# Binding a Barstar-Domain Protein: A Helical Minibinder and Its Target Surface

The surface covered here is mostly helical and chemically mixed. Aromatic side chains lie among acidic ones, and loops along the edges add histidine, proline and methionine. It belongs to a barstar (barnase inhibitor) domain-containing protein from Eubacteriales; barstar itself is known for blocking the bacterial ribonuclease barnase. The binder is an 88-residue minibinder. Everything reported below, structures and outcomes alike, is computed rather than measured in a laboratory.

Target sequence: MGNKIIYITKYEAQEVKMNLNKNIFFAEIFGEKIETEGKYAQAMANAFAFPHALPEMKIGWYNDYICDLTWIEQEDIILLIHDYDLMLADDLKIKKDIIADFEEIILPWWGGEVVRHMVDVKPRNFLIYLEGTPDKLKQRMERKA

Starting binder sequence: MSEEEKEFEFRIILHEIFSKEIKKVKEKLKEEGLEGLSEREIDREGFWKSMKAKEEAKKLGIKSEKDINKIIDKYIDELYEELVELAQ

Two binder helices supply the modelled starting interface. On helix 1, F8 meets the target's H52, L54 and W61, I12 and H15 also reach W61, and R11 forms salt bridges with D64 and D68. On helix 2, F47, W48 and M51 cover a patch including the target's C67, I105 and W109. Around them, R40 pairs with D101 and E104, K54 pairs with D64, and E55 hydrogen-bonds to the backbone of V119.

## 1. R11→Y

This substitution on helix 1 leaves computed binding about level with the starting design, which stays the best design so far. The binder's R11 bridges the target's D64 and D68 and lies along Y65; Y11 keeps only a contact with D64. Elsewhere, the binder's H15 gains a hydrogen bond to D64 and K58 a salt bridge to D68. These new polar contacts may offset the lost arginine charge.

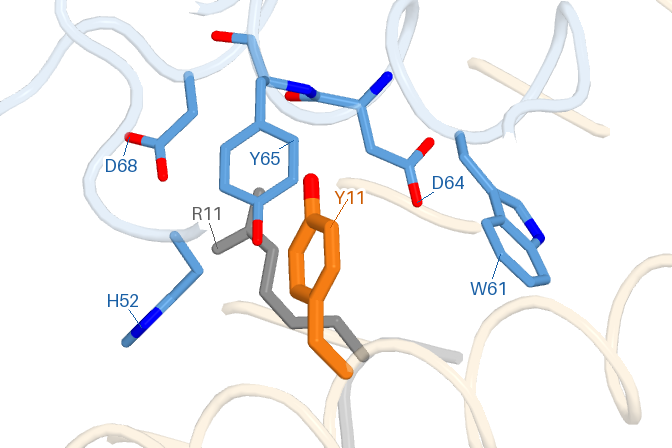
Close-up of R11→Y, with the old side chain gray, the new one orange and the target's H52, W61, D64, Y65 and D68 blue. The close-ups each come from a single predicted structure, whose polar contacts are dashed; a bond that most other predictions lack is treated as absent in the text.

## 2. K49→L

On helix 2, this variant also comes out even in the prediction, so the starting design is kept. The binder's K49 only brushes the target's H117, whereas L49 rests against it. Meanwhile, the binder's E55 loses its hydrogen bond to the backbone of V119. A plausible reading is that a small nonpolar gain and a polar loss cancel.

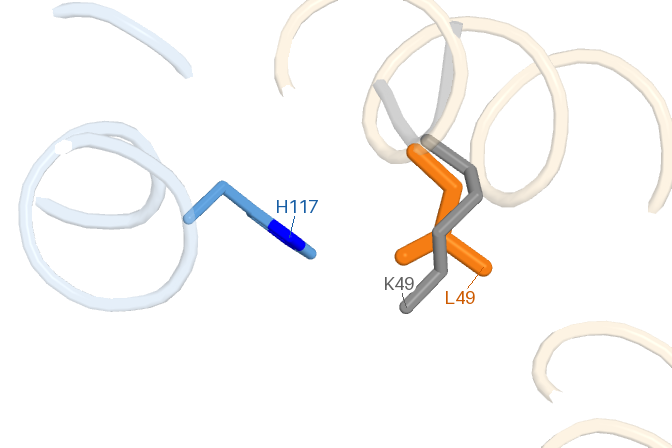
Close-up of K49→L beside the target's H117.

## 3. E7→D

Computed binding goes up with this helix 1 substitution, and D7 is carried forward in the new best design so far. The binder's E7 lies against the target's H52; the shorter D7 leaves it and makes only slight contact with Y65. The binder's R11 now also rests against D64. The negative charge is preserved, but these modest shifts do not fully explain the gain.

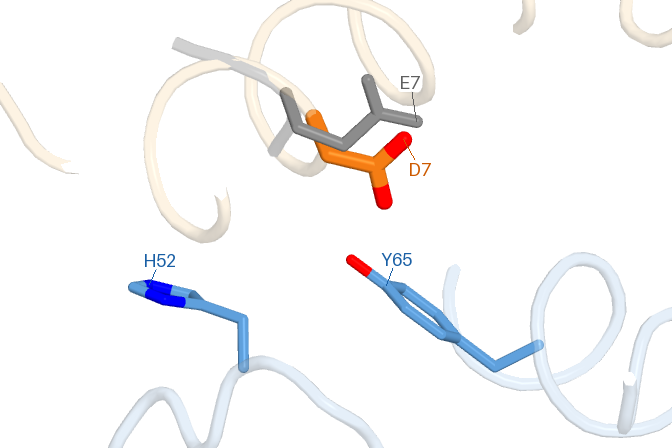
Close-up of E7→D near the target's H52 and Y65.

## 4. E5→Y

Near the start of helix 1, this variant falls behind in the prediction, and the design carrying D7 remains the best so far. The binder's E5 has only a light touch on the target's H52, and Y5 finds no lasting contact at all. A large aromatic side chain without a partner probably offers little here, though the contacts account for the drop only in part.

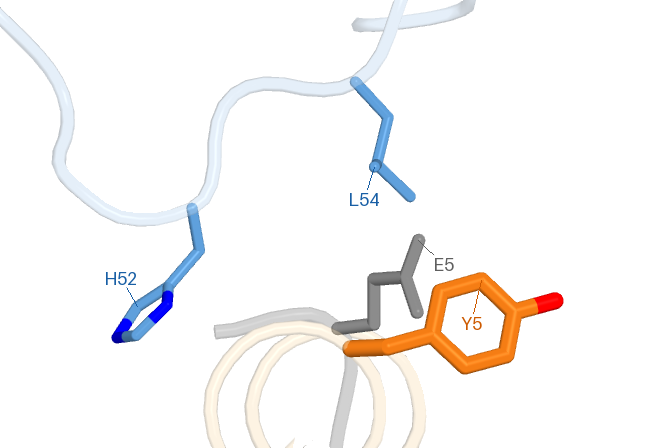
Close-up of E5→Y near the target's H52 and L54.

## 5. D7→L

Computed binding drops sharply, and D7 stays. The binder's D7 has just a slight contact with the target's Y65, while L7 has none that lasts. The neighbors suffer too: E4 and F8 both lose contact with H52, and F8 also leaves W61. Replacing a charged side chain with a greasy one that has no target partner may favor a poorer arrangement of this helix.

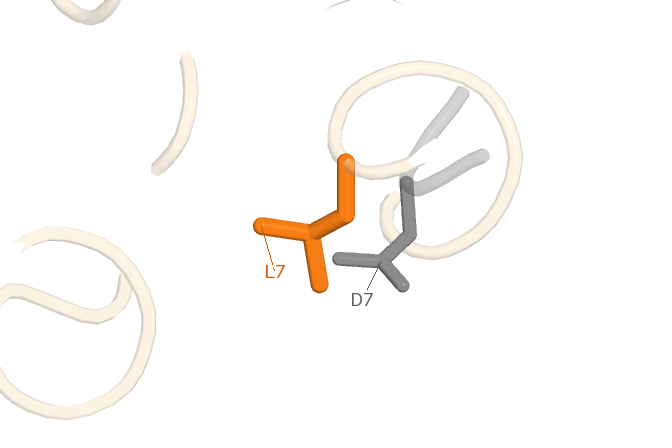
Close-up of D7→L, with the old binder laid onto the new pose and no target residue close enough to be drawn.

## 6. W48→Y

In the middle of helix 2, this variant is predicted to bind about as well as the best design so far, which is retained. The binder's W48 hydrogen-bonds to the backbone of the target's I105 and lies against I105, P108, W109, E113 and H117. Y48 gives up P108 but keeps the other contacts, and adds a hydrogen bond to the backbone of W109. Both side chains are aromatic and able to hydrogen-bond, which may be why they are interchangeable here.

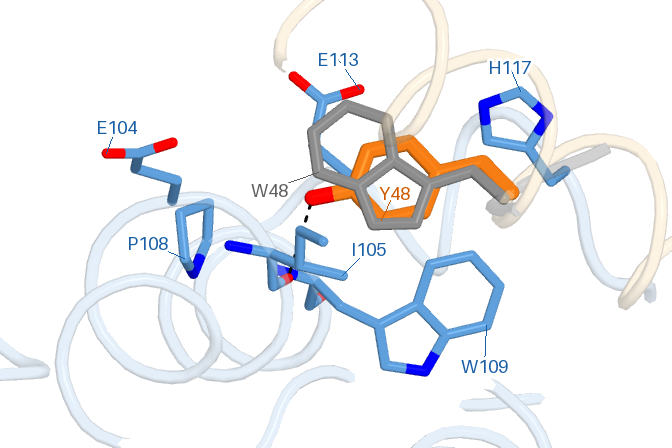
Close-up of W48→Y among the target's E104, I105, P108, W109, E113 and H117.

## 7. H15→L

This helix 1 variant comes out far behind, so H15 is kept. In the best design so far, the binder's H15 rests against the target's W61. With L15, the model does not settle on a reliable placement, so no replacement contacts can be read. Leucine is nonpolar but not aromatic; losing the histidine ring beside W61 may contribute.

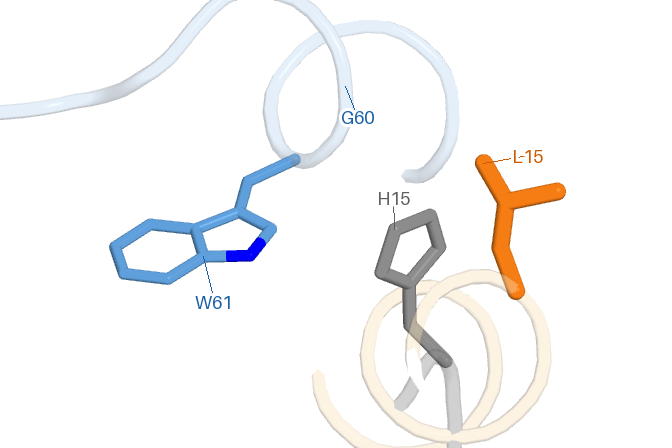
Close-up of H15→L, with the variant laid onto the earlier design's pose near the target's G60 and W61.

## 8. M51→Q

The prediction falls steeply for this helix 2 substitution, and M51 remains. The binder's M51 touches the target's D64, C67, D68 and W109, a pocket of mixed character. The variant has no dependable modelled pose, so what Q51 would touch is unknown. Glutamine is similar in length but much more polar, which probably suits the contacts with C67 and W109 less well.

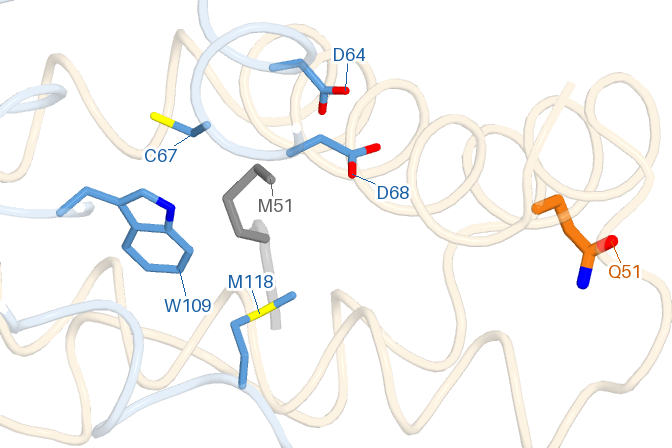
Close-up of M51→Q, with the variant laid onto the earlier design's pose near the target's D64, C67, D68, W109 and M118.

## 9. K52→A

Here too computed binding goes down by a wide margin, and K52 is retained. On helix 2, the binder's K52 lies against the target's H117. The pose of the variant is too uncertain to show what A52 does. Alanine is smaller and uncharged, but the loss of one contact is a thin explanation for so large a fall.

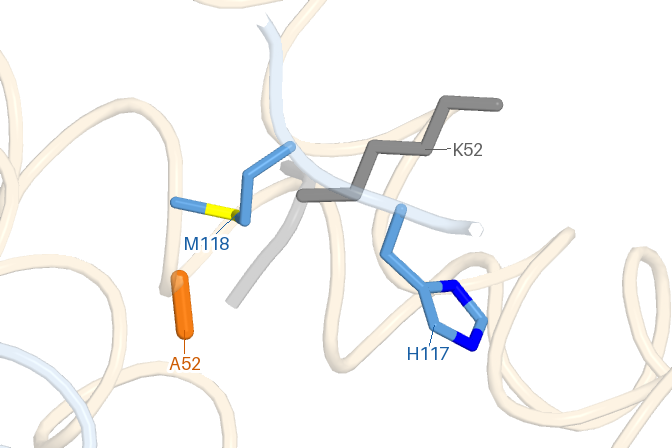
Close-up of K52→A, with the variant laid onto the earlier design's pose near the target's H117 and M118.

## 10. K58→A

Further along helix 2, this substitution puts the variant behind, and the best design so far is unchanged. The binder's K58 makes only slight contact with the target's D68, and A58 makes none that persists. On helix 1, F8 also loses its contact with W61. Removing a positive charge close to an acidic residue is a likely part of the cost.

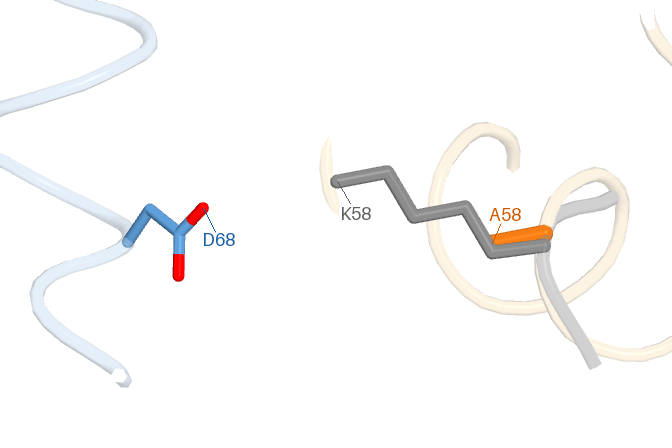
Close-up of K58→A near the target's D68.

## 11. E16→D

This helix 1 variant is predicted to be roughly equal to the best design so far, which stays in place. The binder's E16 grazes the target's W61, and D16 does the same. The charge is unchanged and the side chain only a little shorter, consistent with a neutral result.

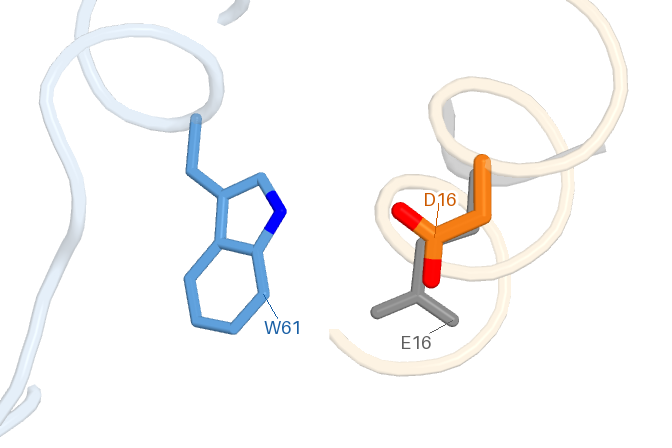
Close-up of E16→D beside the target's W61.

## 12. F8→G + M51→Q

Together, these substitutions send computed binding far down, and neither is kept. The binder's F8 touches the target's H52, L54, W61 and Y65 from helix 1; M51 fills its place against D64, C67, D68 and W109 from helix 2. The model gives no trustworthy pose for the pair. Glycine has no side chain to replace the phenylalanine ring, but M51→Q alone already brings a large drop, so the share due to F8→G cannot be separated.

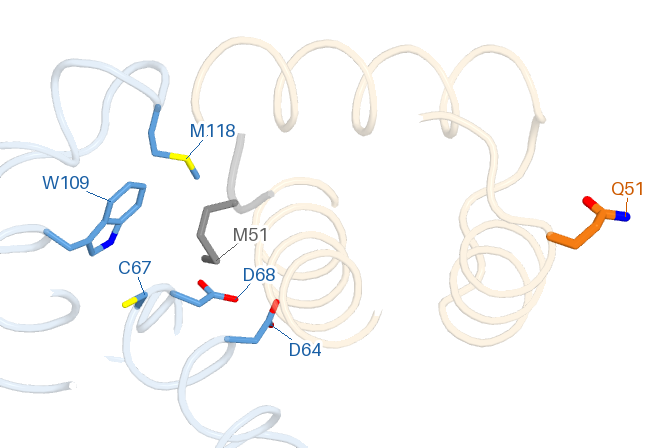
Close-up of M51→Q from the paired variant, laid onto the earlier design's pose near the target's D64, C67, D68, W109 and M118.

## 13. E55→L

Changing this helix 2 residue leaves the variant well behind, and E55 is kept. The binder's E55 rests against the target's M118 and its side chain hydrogen-bonds to the backbone of V119. The new pose is not reliable enough to read. Leucine cannot make that hydrogen bond, but the K49→L variant also lost it and held level, so this is at most part of the reason.

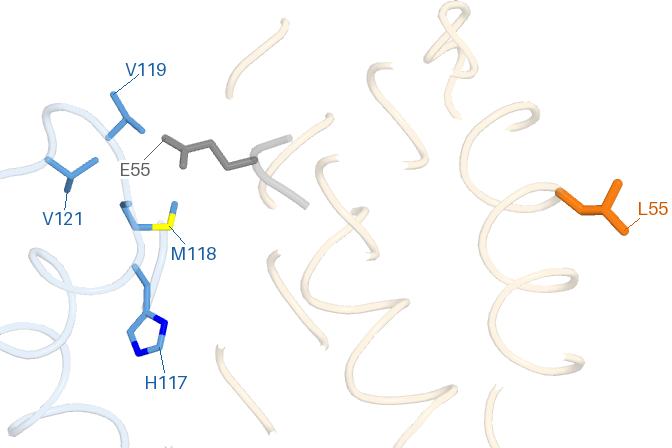
Close-up of E55→L, with the variant laid onto the earlier design's pose near the target's H117, M118, V119 and V121.

## 14. S19→D + K52→A

This pair comes out ahead in the prediction, and both substitutions join D7 in the new best design so far. The binder's S19, on helix 1, has no lasting target contact, nor does D19. A52 still rests against the target's H117. Elsewhere, the binder's K54 gains a salt bridge to D68 and E82, on helix 3, one to R116. These added charge pairs may help. K52→A alone fell far behind, yet S19→D was not tried alone, so the credit cannot be divided.

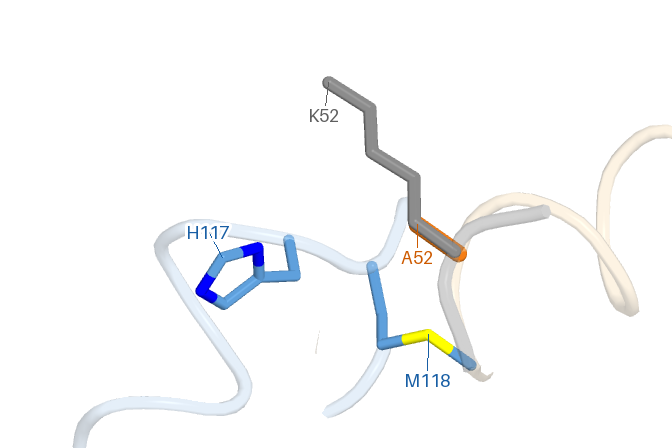
Close-up of K52→A from the paired variant, near the target's H117 and M118.

## 15. A52→T + K58→R

Computed binding goes down for this helix 2 pair, so A52 and K58 stay. T52 hydrogen-bonds to both the side chain and the backbone of the target's H117, where A52 only lies against it. R58, like K58, barely reaches D68. The binder loses E4's contact with P51 and K54's salt bridge to D68; those losses may outweigh the new hydrogen bonds. Which substitution is responsible remains open.

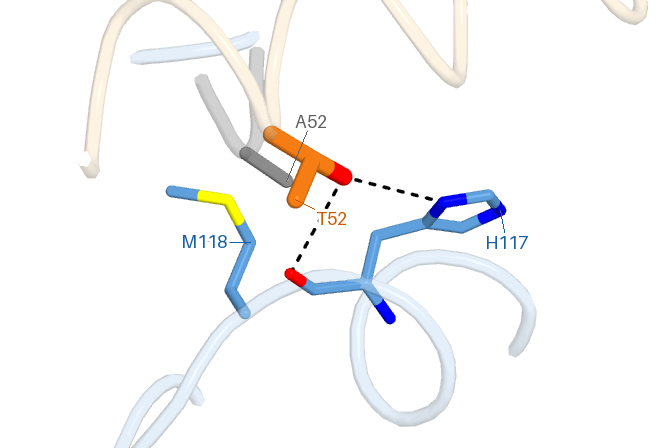
Close-up of A52→T from the paired variant, near the target's H117 and M118.

## 16. M51→Q

Tried again, now beside D7, D19 and A52, this substitution again comes out far behind, and M51 is kept. The binder's M51 has the same target neighbors as before: D64, C67, D68 and W109. Once more the variant lacks a dependable pose. The added polarity of glutamine remains a reasonable, though unproven, explanation.

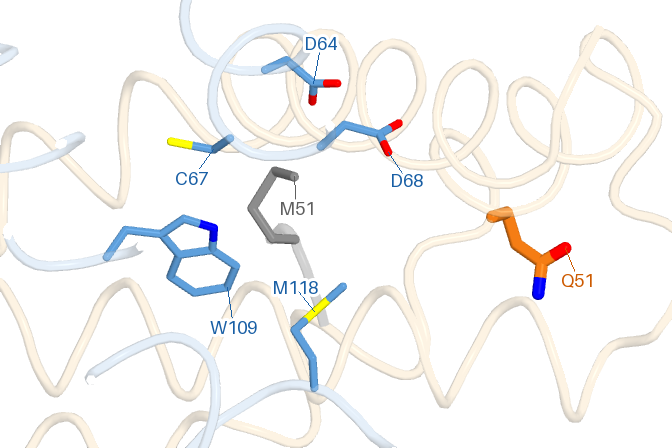
Close-up of M51→Q, with the variant laid onto the earlier design's pose near the target's D64, C67, D68, W109 and M118.

## The final design

The best design overall is the starting binder with E7→D, S19→D and K52→A, and it is predicted to bind better than the start.

Final binder sequence: MSEEEKDFEFRIILHEIFDKEIKKVKEKLKEEGLEGLSEREIDREGFWKSMAAKEEAKKLGIKSEKDINKIIDKYIDELYEELVELAQ

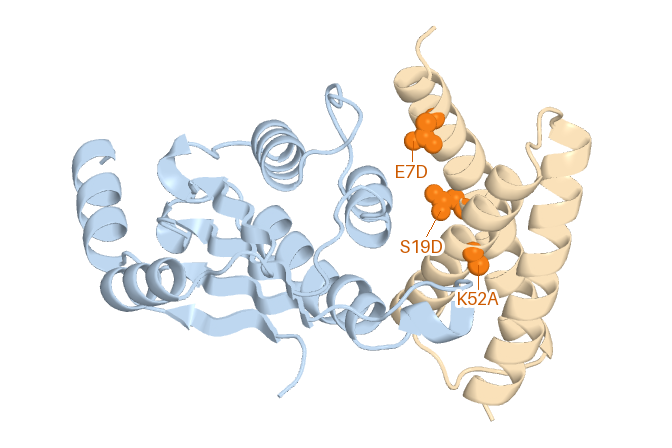
The whole final complex, with the target pale blue, the binder pale orange and the side chains that differ from the start shown as orange spheres.

## What this target wants from a binder

The predictions favor two helices that place nonpolar and aromatic side chains against the target's W61, C67, I105 and W109, with charged residues around them. M51 is the clearest requirement: glutamine there falls far behind in two backgrounds. Position 48 accepts tryptophan or tyrosine, so an aromatic side chain that can hydrogen-bond suits it. H15 is favored over leucine beside W61. F8, I12 and F47 make broad or well-placed contacts, but none was tested by itself.

Charge matters unevenly. Position 7 favors aspartate over glutamate, and strongly disfavors leucine, though its own contacts are slight. E55 is favored over leucine near M118 and V119. K58 is favored over alanine near D68, while arginine there is unresolved. R11 can become tyrosine at no predicted cost, and positions 16 and 49 tolerate the changes tried. R40 and K54 pair with acidic target residues, and E82 with R116, but these were never varied.

Position 52 calls for caution: alanine falls far behind alone, yet belongs to the winning pair with D19. What the predictions advise against is polarity at position 51, leucine at positions 7, 15 and 55, and tyrosine at position 5. They also suggest that a new hydrogen bond, like those of T52, does not guarantee a gain when contacts elsewhere are lost.